Biochemist: How does a nanobody grip a site where greasy side chains and a strand's polar backbone lie among charged residues? That is the problem posed by the CRISPR-associated endoribonuclease Cas2 from Gammaproteobacteria.

The target sequence is: MSQYIICYDISCAKRLRKAAKILQGVAIRVQKSVYLLVASERELKKCWQQLVSIVSDSEDLLTCYCVPAHSPLQMFGANVLQEGLFWSGLVEPIKANNMA

The starting nanobody is: QVQLQESGGGLVQPGGSLRLSCAASGLIFDISIVGWFRQAPGKEREFVAMISDNGGRTDYADSVKGRFTISRDNGKNTVYLQMDSLKPEDTAVYYCAAAMVVTRRARRPSAYDSWGQGTQVTVSS

This is the structural model for those sequences.
């Protein structure tokens, strides 16, 4: 299992809703258009291929970064993290619903 | 971590050919875009060519169009740069780079987050 940040800038409302729907099923929303995915490489590839199939390479930006464990997190603004999510020095992996 | 390794550089006469390879391991290489960049002494790193994850889209710098061909074999986790009709101006260290991204700005080095160590290409009599 590894940690990935998937972020996007999608200009079409229909494509934006499709991307959010795909990511909401497998990942945790950190902020608007930014998701944390805790997954195997196989699971990442499946999710990525679904996203690539809906984005426009002429209008959109879609990026995936691999994030080392215990990477620091700094936040400003209102309390936007979901209950149980702590980025800075994460002691335990964030639970994914598809982990049986 | 993805590790990229270039090979195939060397010394060649003007008009000659070389084939560079960029190899990596892991599943994410075959879903990544790959670019080739080069850096001559005293110059900034410049874009050479790019190939999309499935090979369906390629891009070339104007200075190499018609002479260089980028291709990939995802079964071998390898991207190739075939360099024909080489000129002394092509002399540089050649780097491969990769990223999981969909972007129209793939000519920029900043689009890529994994880089090889480079392989020297020298075109001289």
């Amino acid at each position: 299992m590894s940690q990935y940040i998937i972020c996007y800038d999608i200009s079409c409302a229909k494509r934006l809703r499709k991307a959010a729907k795909i990511l909401q099923g497998v990942a945790i929303r950190v902020q608007k258009s930014v998701y944390l995915l805790v997954a195997s490489e196989r699971e990442l590839k499946k999710c990525w291929q679904q996203l690539v199939s809906i984005v426009s390479d002429s209008e959109d930006l879609l990026t995936c970064y691999c994030v080392p464990a215990h990477s620091p997190l700094q936040m400003f603004g209102a309390n936007v993290l979901q209950e149980g999510l702590f980025w800075s020095g994460l002691v335990e992996p964030i639970k994914a619903n598809n982990m049986a | 971590q993805v590790q990229l390794q270039e090979s195939g550089g060397g010394l060649v006469q003007p008009g000659g050919s070389l084939r560079l390879s960029c190899a990596a391991s892991g599943l994410i290489f075959d879903i990544s875009i790959v670019g080739w960049f080069r850096q001559a002494p005293g110059k900034e790193r410049e874009f050479v060519a790019m190939i999309s994850d499935n090979g369906g889209r390629t891009d070339y710098a104007d200075s190499v169009k018609g002479r260089f061909t980028i291709s990939r074999d995802n079964g071998k986790n390898t991207v190739y740069l075939q360099m024909d009709s080489l000129k002394p101006e092509d002399t540089a260290v050649y780097y491969c780079a990769a990223a999981m991204v969909v972007t129209r700005r793939a000519r920029r080095p900043s689009a890529y987050d994994s880089w090889g160590q480079g392989t020297q290409v020298t075109v001289s009599s």

Structural biologist: Every structure here, and every verdict on binding, comes from computation rather than measurement. Numbering runs sequentially along each chain, not by an antibody scheme.

The nanobody's CDR1 lies against a target helix, where its D30 forms a salt bridge with K45. In CDR3, M100 and V102 make backbone hydrogen bonds to the target's C64 and L62. CDR2 adds a salt bridge from R57 to the target's D57.

Biochemist: How does the candidate L27N+D30Y+V102T+R104K fare?

Structural biologist: It ranks far lower than the start, with no reliable pose. It makes the nonpolar L27 and V102 polar and removes the charge that pairs with the target's K45; any of these could matter.

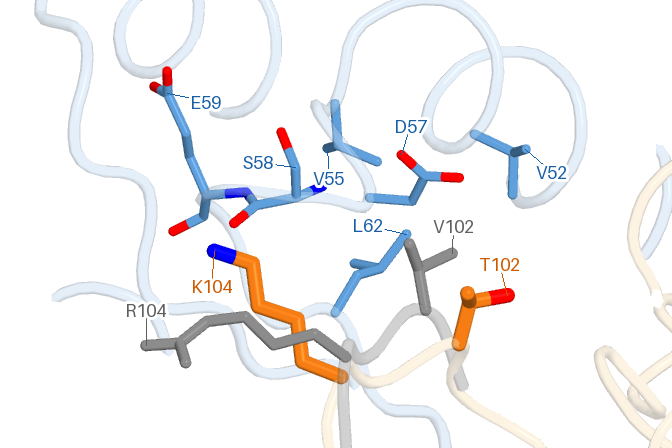
V102T+R104K, laid onto the earlier pose near target V55, D57, S58 and L62, with old side chains gray, new ones orange and target residues blue. Dashes in these pictures mark polar contacts in a single prediction; a bond that most other predictions lack is treated as absent in the text.

Biochemist: What about V101T+S110N, both in CDR3?

Structural biologist: The pair is predicted to be advantageous and becomes the best design so far. Like valine, T101 rests on the target's T63, but its hydroxyl allows hydrogen bonds to T63 and the L62 backbone. That plausibly helps, though S110N, which has no steady contact, may contribute.

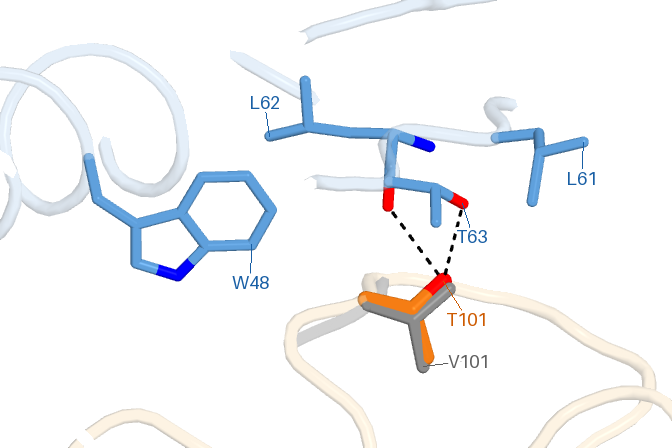
V101T beside target L61, L62 and T63.

Biochemist: And adding D30F+I33R+M100A+T101S?

Structural biologist: That is inferior by the score. F30 lies against the target's helix but cannot form the K45 salt bridge. A100 keeps its backbone bond without reaching the target's L44 and W48, and S101 loses threonine's hydrogen bonds. New packing elsewhere in CDR1 apparently fails to compensate.

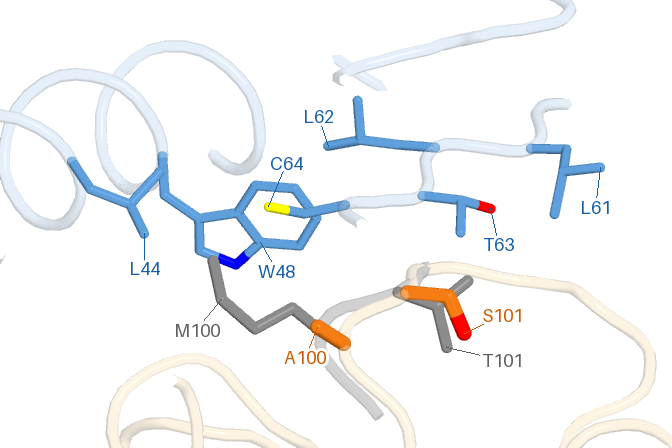
M100A+T101S near target L44, W48, T63 and C64.

Biochemist: What does M100T+R104K do?

Structural biologist: It is expected to be a much weaker binder. T100 still meets the target's W48 and C64 but gives up L44, while K104 settles against its S58. Methionine's reach may matter, though such modest changes hardly explain the drop.

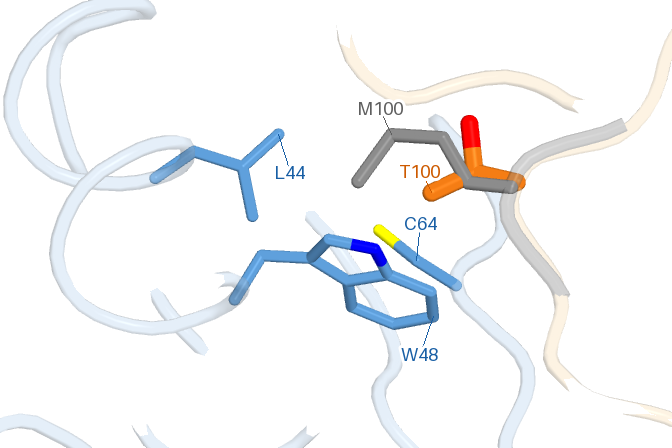
M100T with target L44, W48 and C64.

Biochemist: How about L27I+I31V+M100I+T101S?

Structural biologist: It ranks far lower, and its placement is uncertain. These substitutions look conservative, but they reshape or shorten side chains touching the target's helix and strand, so fit may count beyond hydrophobicity.

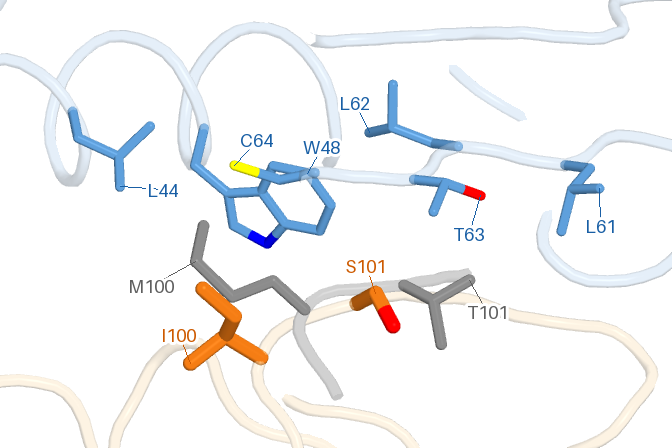
M100I+T101S near target L44, W48, T63 and C64.

Biochemist: And R57H+V102F, in CDR2 and CDR3?

Structural biologist: The prediction is that it is damaging. H57 makes a hydrogen bond to the target's D57 in place of the salt bridge, which R104 takes up. F102 keeps valine's partners, but M100 loses the target's L44 and W48, and T101 its bond to L62. The bulky ring may displace the loop.

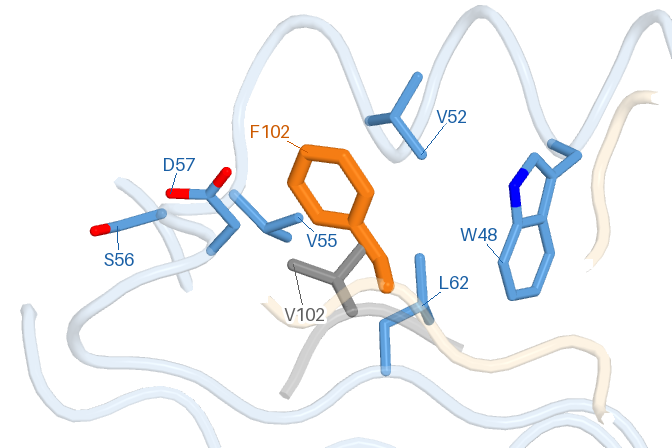
V102F among target V52, V55, D57 and L62.

Biochemist: What happens with T101S+V102M?

Structural biologist: It is far inferior by the score. S101 retains only the hydrogen bond to the target's T63, and M102 trades the target's V52 for L61. Both lose branching next to the backbone, which may loosen this strand-like stretch.

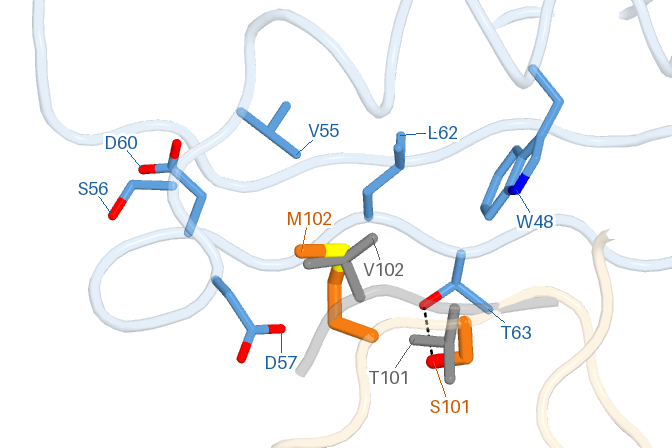
T101S+V102M near target V55, D57, L62 and T63.

Biochemist: What of D53G+T101I+A106P+D113N?

Structural biologist: It ranks higher, and all four substitutions carry forward. I101 exchanges threonine's hydrogen bonds for packing against the target's L61, so those bonds are dispensable here. R104 gains the target's E59, while V102 loses V52. The other substituted positions have little or no contact; proline might stiffen CDR3, but none can be credited alone.

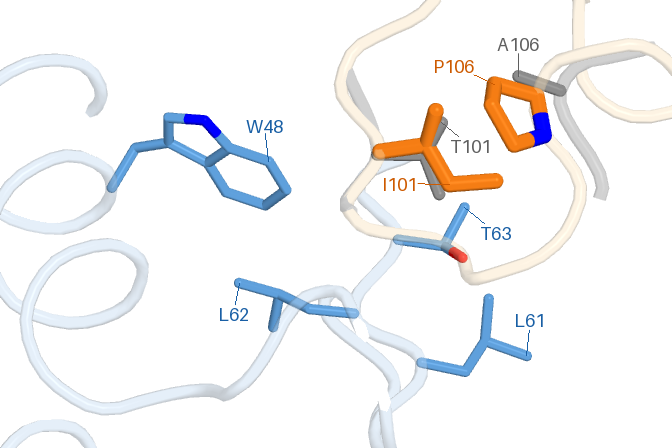
T101I+A106P, with target L61, L62 and T63.

Biochemist: From there, G26P+L27Y+T103S+R104T?

Structural biologist: This is predicted to be severely damaging, leaving no trustworthy pose. Proline restricts the backbone beside L27, which hydrogen-bonds to the target's E41, and threonine lacks R104's reach toward its S58 and E59. The cause remains unresolved.

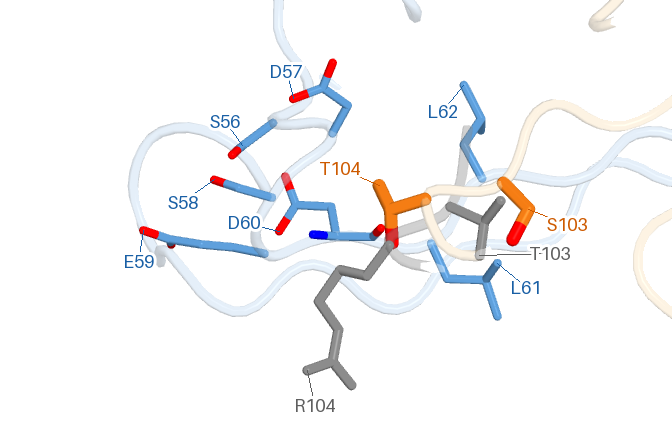
T103S+R104T, laid onto the earlier pose near target D57, S58 and E59.

Biochemist: And G26V+I31R+I101L+R104T?

Structural biologist: It falls far below the best design so far and has no dependable placement. I31 normally rests on the target's K45, W48 and Q49, so arginine would bring positive charge near a lysine. That is one suspect among several.

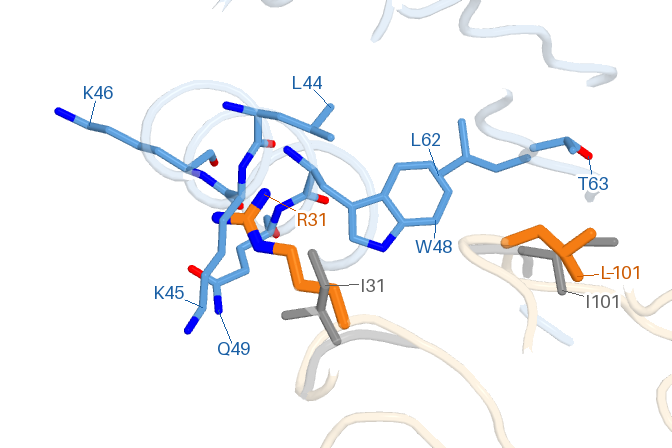
I31R+I101L, laid onto the earlier pose near target K45, W48 and T63.

Biochemist: How does I28L+I101F compare?

Structural biologist: Much weaker binding is expected. L28 lies more fully against the target's E41 and L44, but F101 loses L61 and only grazes the target. R104 swaps the target's E59 for a bond to the S58 backbone. The ring may fit poorly beside the strand.

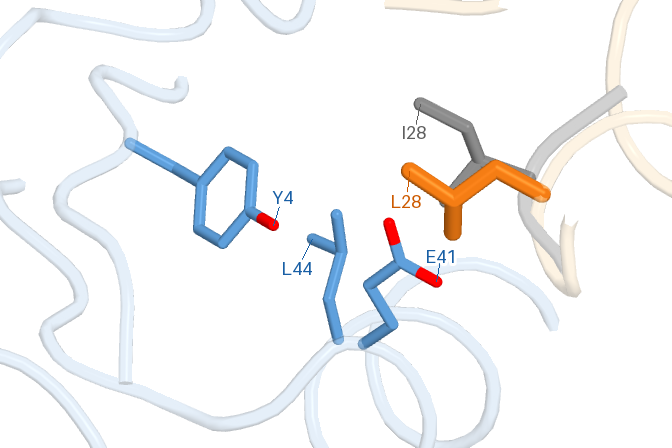
I28L near target Y4, E41 and L44.

Biochemist: What about I101L+V102A?

Structural biologist: It ranks far lower, without a convincing pose. Alanine offers little to fill valine's place against the target's V55 and L62, and leucine moves the branch point at 101. Either could unsettle the backbone pairing.

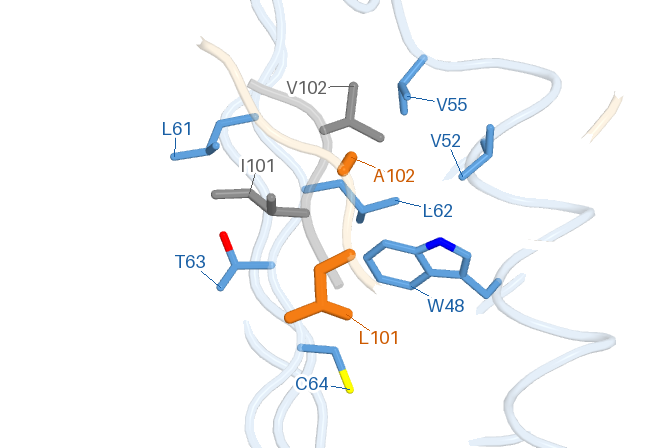
I101L+V102A near target V55, L61 and L62.

Biochemist: And G56R+R108S, in CDR2 and CDR3?

Structural biologist: This is predicted to be tolerated, ranking about level, and is not kept. Neither position touches the target steadily before or after, which fits the lack of change.

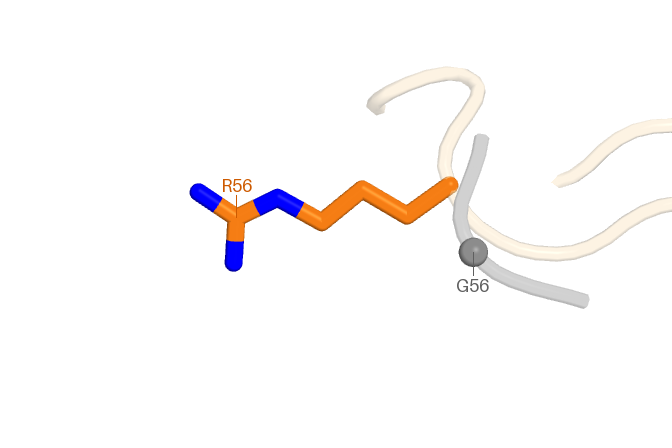
G56R, with no target residue close enough to draw.

Biochemist: What if the pair is I33Q+G56R?

Structural biologist: That is superior by the score and becomes the best design so far. Neither residue contacts the target steadily, yet I28 gains packing on the target's L44, I101 on T63 and V102 on V52. The effect looks indirect. Since G56R brought no gain alongside R108S, I33Q is the likelier contributor, though it never appears alone.

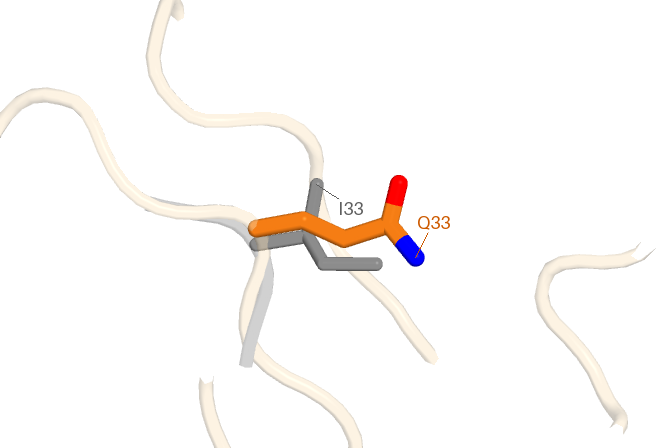
I33Q, with no target residue close enough to draw.

Biochemist: How does I31W+V102L do on that background?

Structural biologist: It is predicted to be very damaging, and the pose becomes unreliable. Both substitutions enlarge residues already nestled against the target, I31 at K45 and W48, and V102 among V52, V55 and L62. Crowding is a reasonable guess.

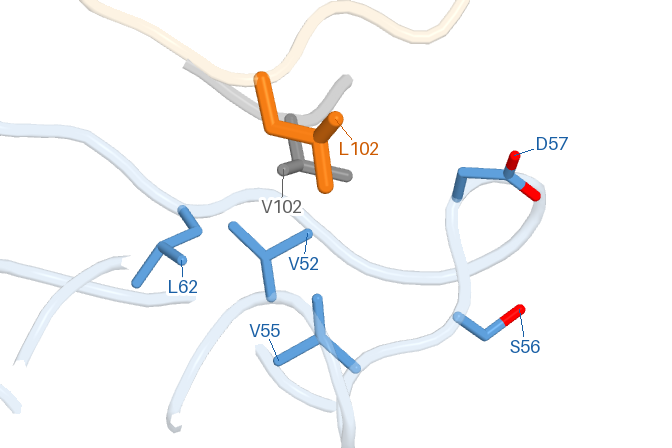
V102L among target V52, V55 and L62.

Biochemist: And Q33R+I101V+P106A+N113D?

Structural biologist: This candidate ranks much lower. V101 keeps the target's T63 but no longer reaches L61. L27, V102 and R104 also lose the target's R42, V52 and E59, respectively. The other substituted positions still make little or no contact, so indirect effects may share the blame.

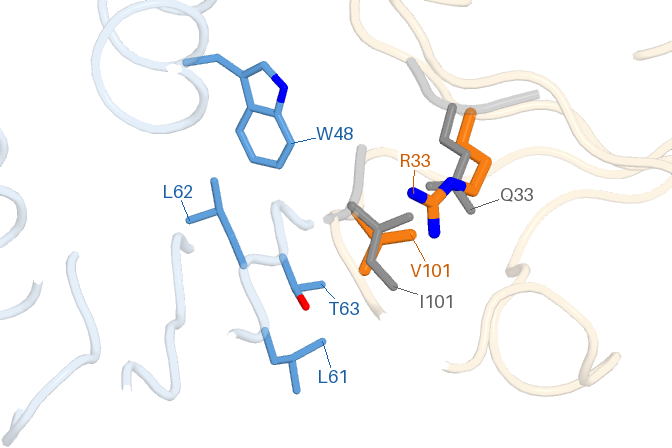
Q33R+I101V, with target L61, L62 and T63.

Biochemist: What does L27S+V102S give?

Structural biologist: A far weaker binder is expected, with no credible pose. Small, polar serine would presumably sacrifice both L27's packing on the target's E41 and R42 and V102's fit against its nonpolar patch.

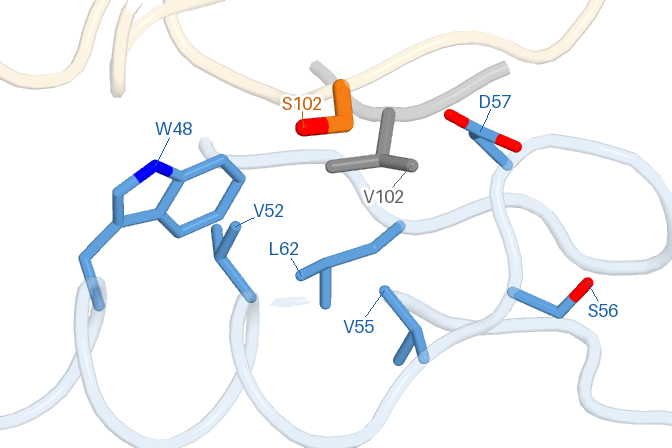
V102S, laid onto the earlier pose near target V52, V55 and L62.

Biochemist: How about L27F+D30Q+R57P+R104Y?

Structural biologist: By the score it is greatly inferior, and it cannot be placed with confidence. It removes the charges behind the salt bridges to the target's K45 and D57, while putting rings at 27 and 104. Lost charge pairing and poor fit are both plausible.

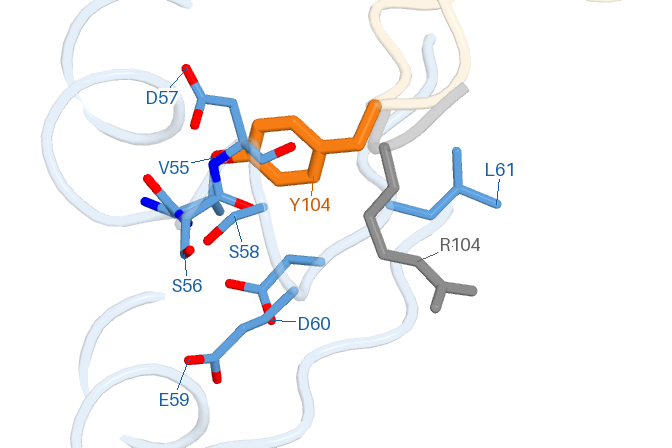
R104Y, laid onto the earlier pose near target D57, S58 and E59.

Biochemist: And I31Q+I101Q?

Structural biologist: It ranks far lower. Q31 stays on the target's K45 and W48 and adds Q49, but loses the backbone bond to W48. Q101 keeps its packing and gains a hydrogen bond to the target's T63. L27 and V102 lose the target's R42 and V52. Burying polar amides may cost more than the new bond repays.

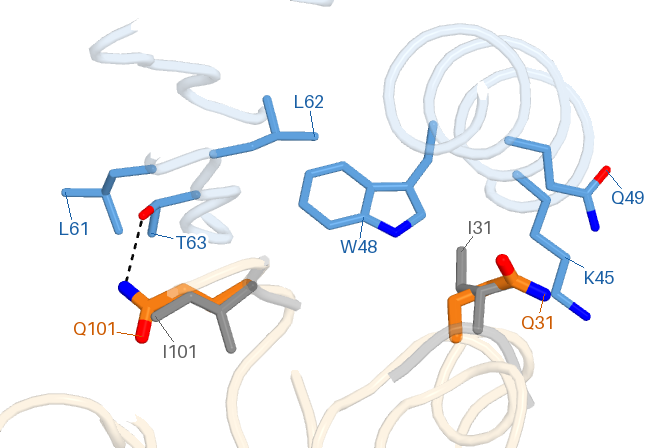
I31Q+I101Q near target K45, W48, L61 and T63.

Biochemist: Which design comes out best overall?

Structural biologist: The one carrying I33Q+D53G+G56R+V101I+A106P+S110N+D113N. It ranks far higher than the start, and its predicted interface is confident.

Its sequence is: QVQLQESGGGLVQPGGSLRLSCAASGLIFDISQVGWFRQAPGKEREFVAMISGNGRRTDYADSVKGRFTISRDNGKNTVYLQMDSLKPEDTAVYYCAAAMIVTRRPRRPNAYNSWGQGTQVTVSS

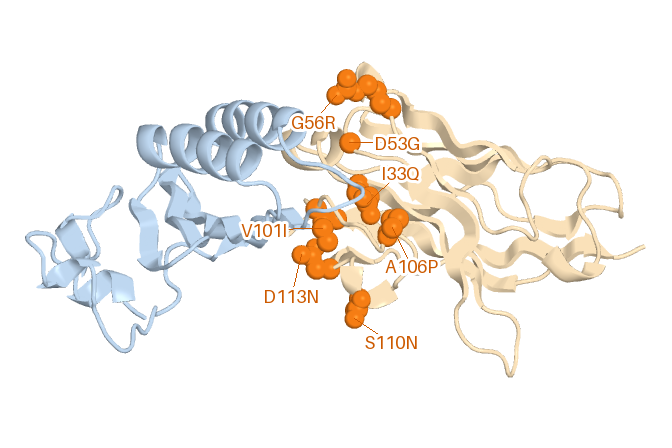
The final complex, with the target pale blue, the nanobody pale orange and side chains that differ from the start as orange spheres.

Biochemist: So what does this target want from a binder?

Structural biologist: The predictions favor a CDR3 that pairs its backbone with the target's C64 and L62. It needs a long, flexible nonpolar residue, M100, reaching the target's L44 and W48, and a compact branched one, V102, against its V52, V55 and L62. Between them, isoleucine at 101 covers the target's L61 and T63; threonine also appears in an improved design.

In CDR1, they favor aliphatic L27, I28 and I31 along the target's helix. Around that core, the nanobody's D30 and R57 pair with the target's K45 and D57, and R104 lies along its S58 and E59.

They disfavor candidates that shrink or enlarge the core side chains, make 27, 31 or 102 polar, or remove the salt bridges. Substitutions away from the interface deserve attention, since every improved candidate includes some. Because substitutions always come in groups, each single-position preference remains an inference.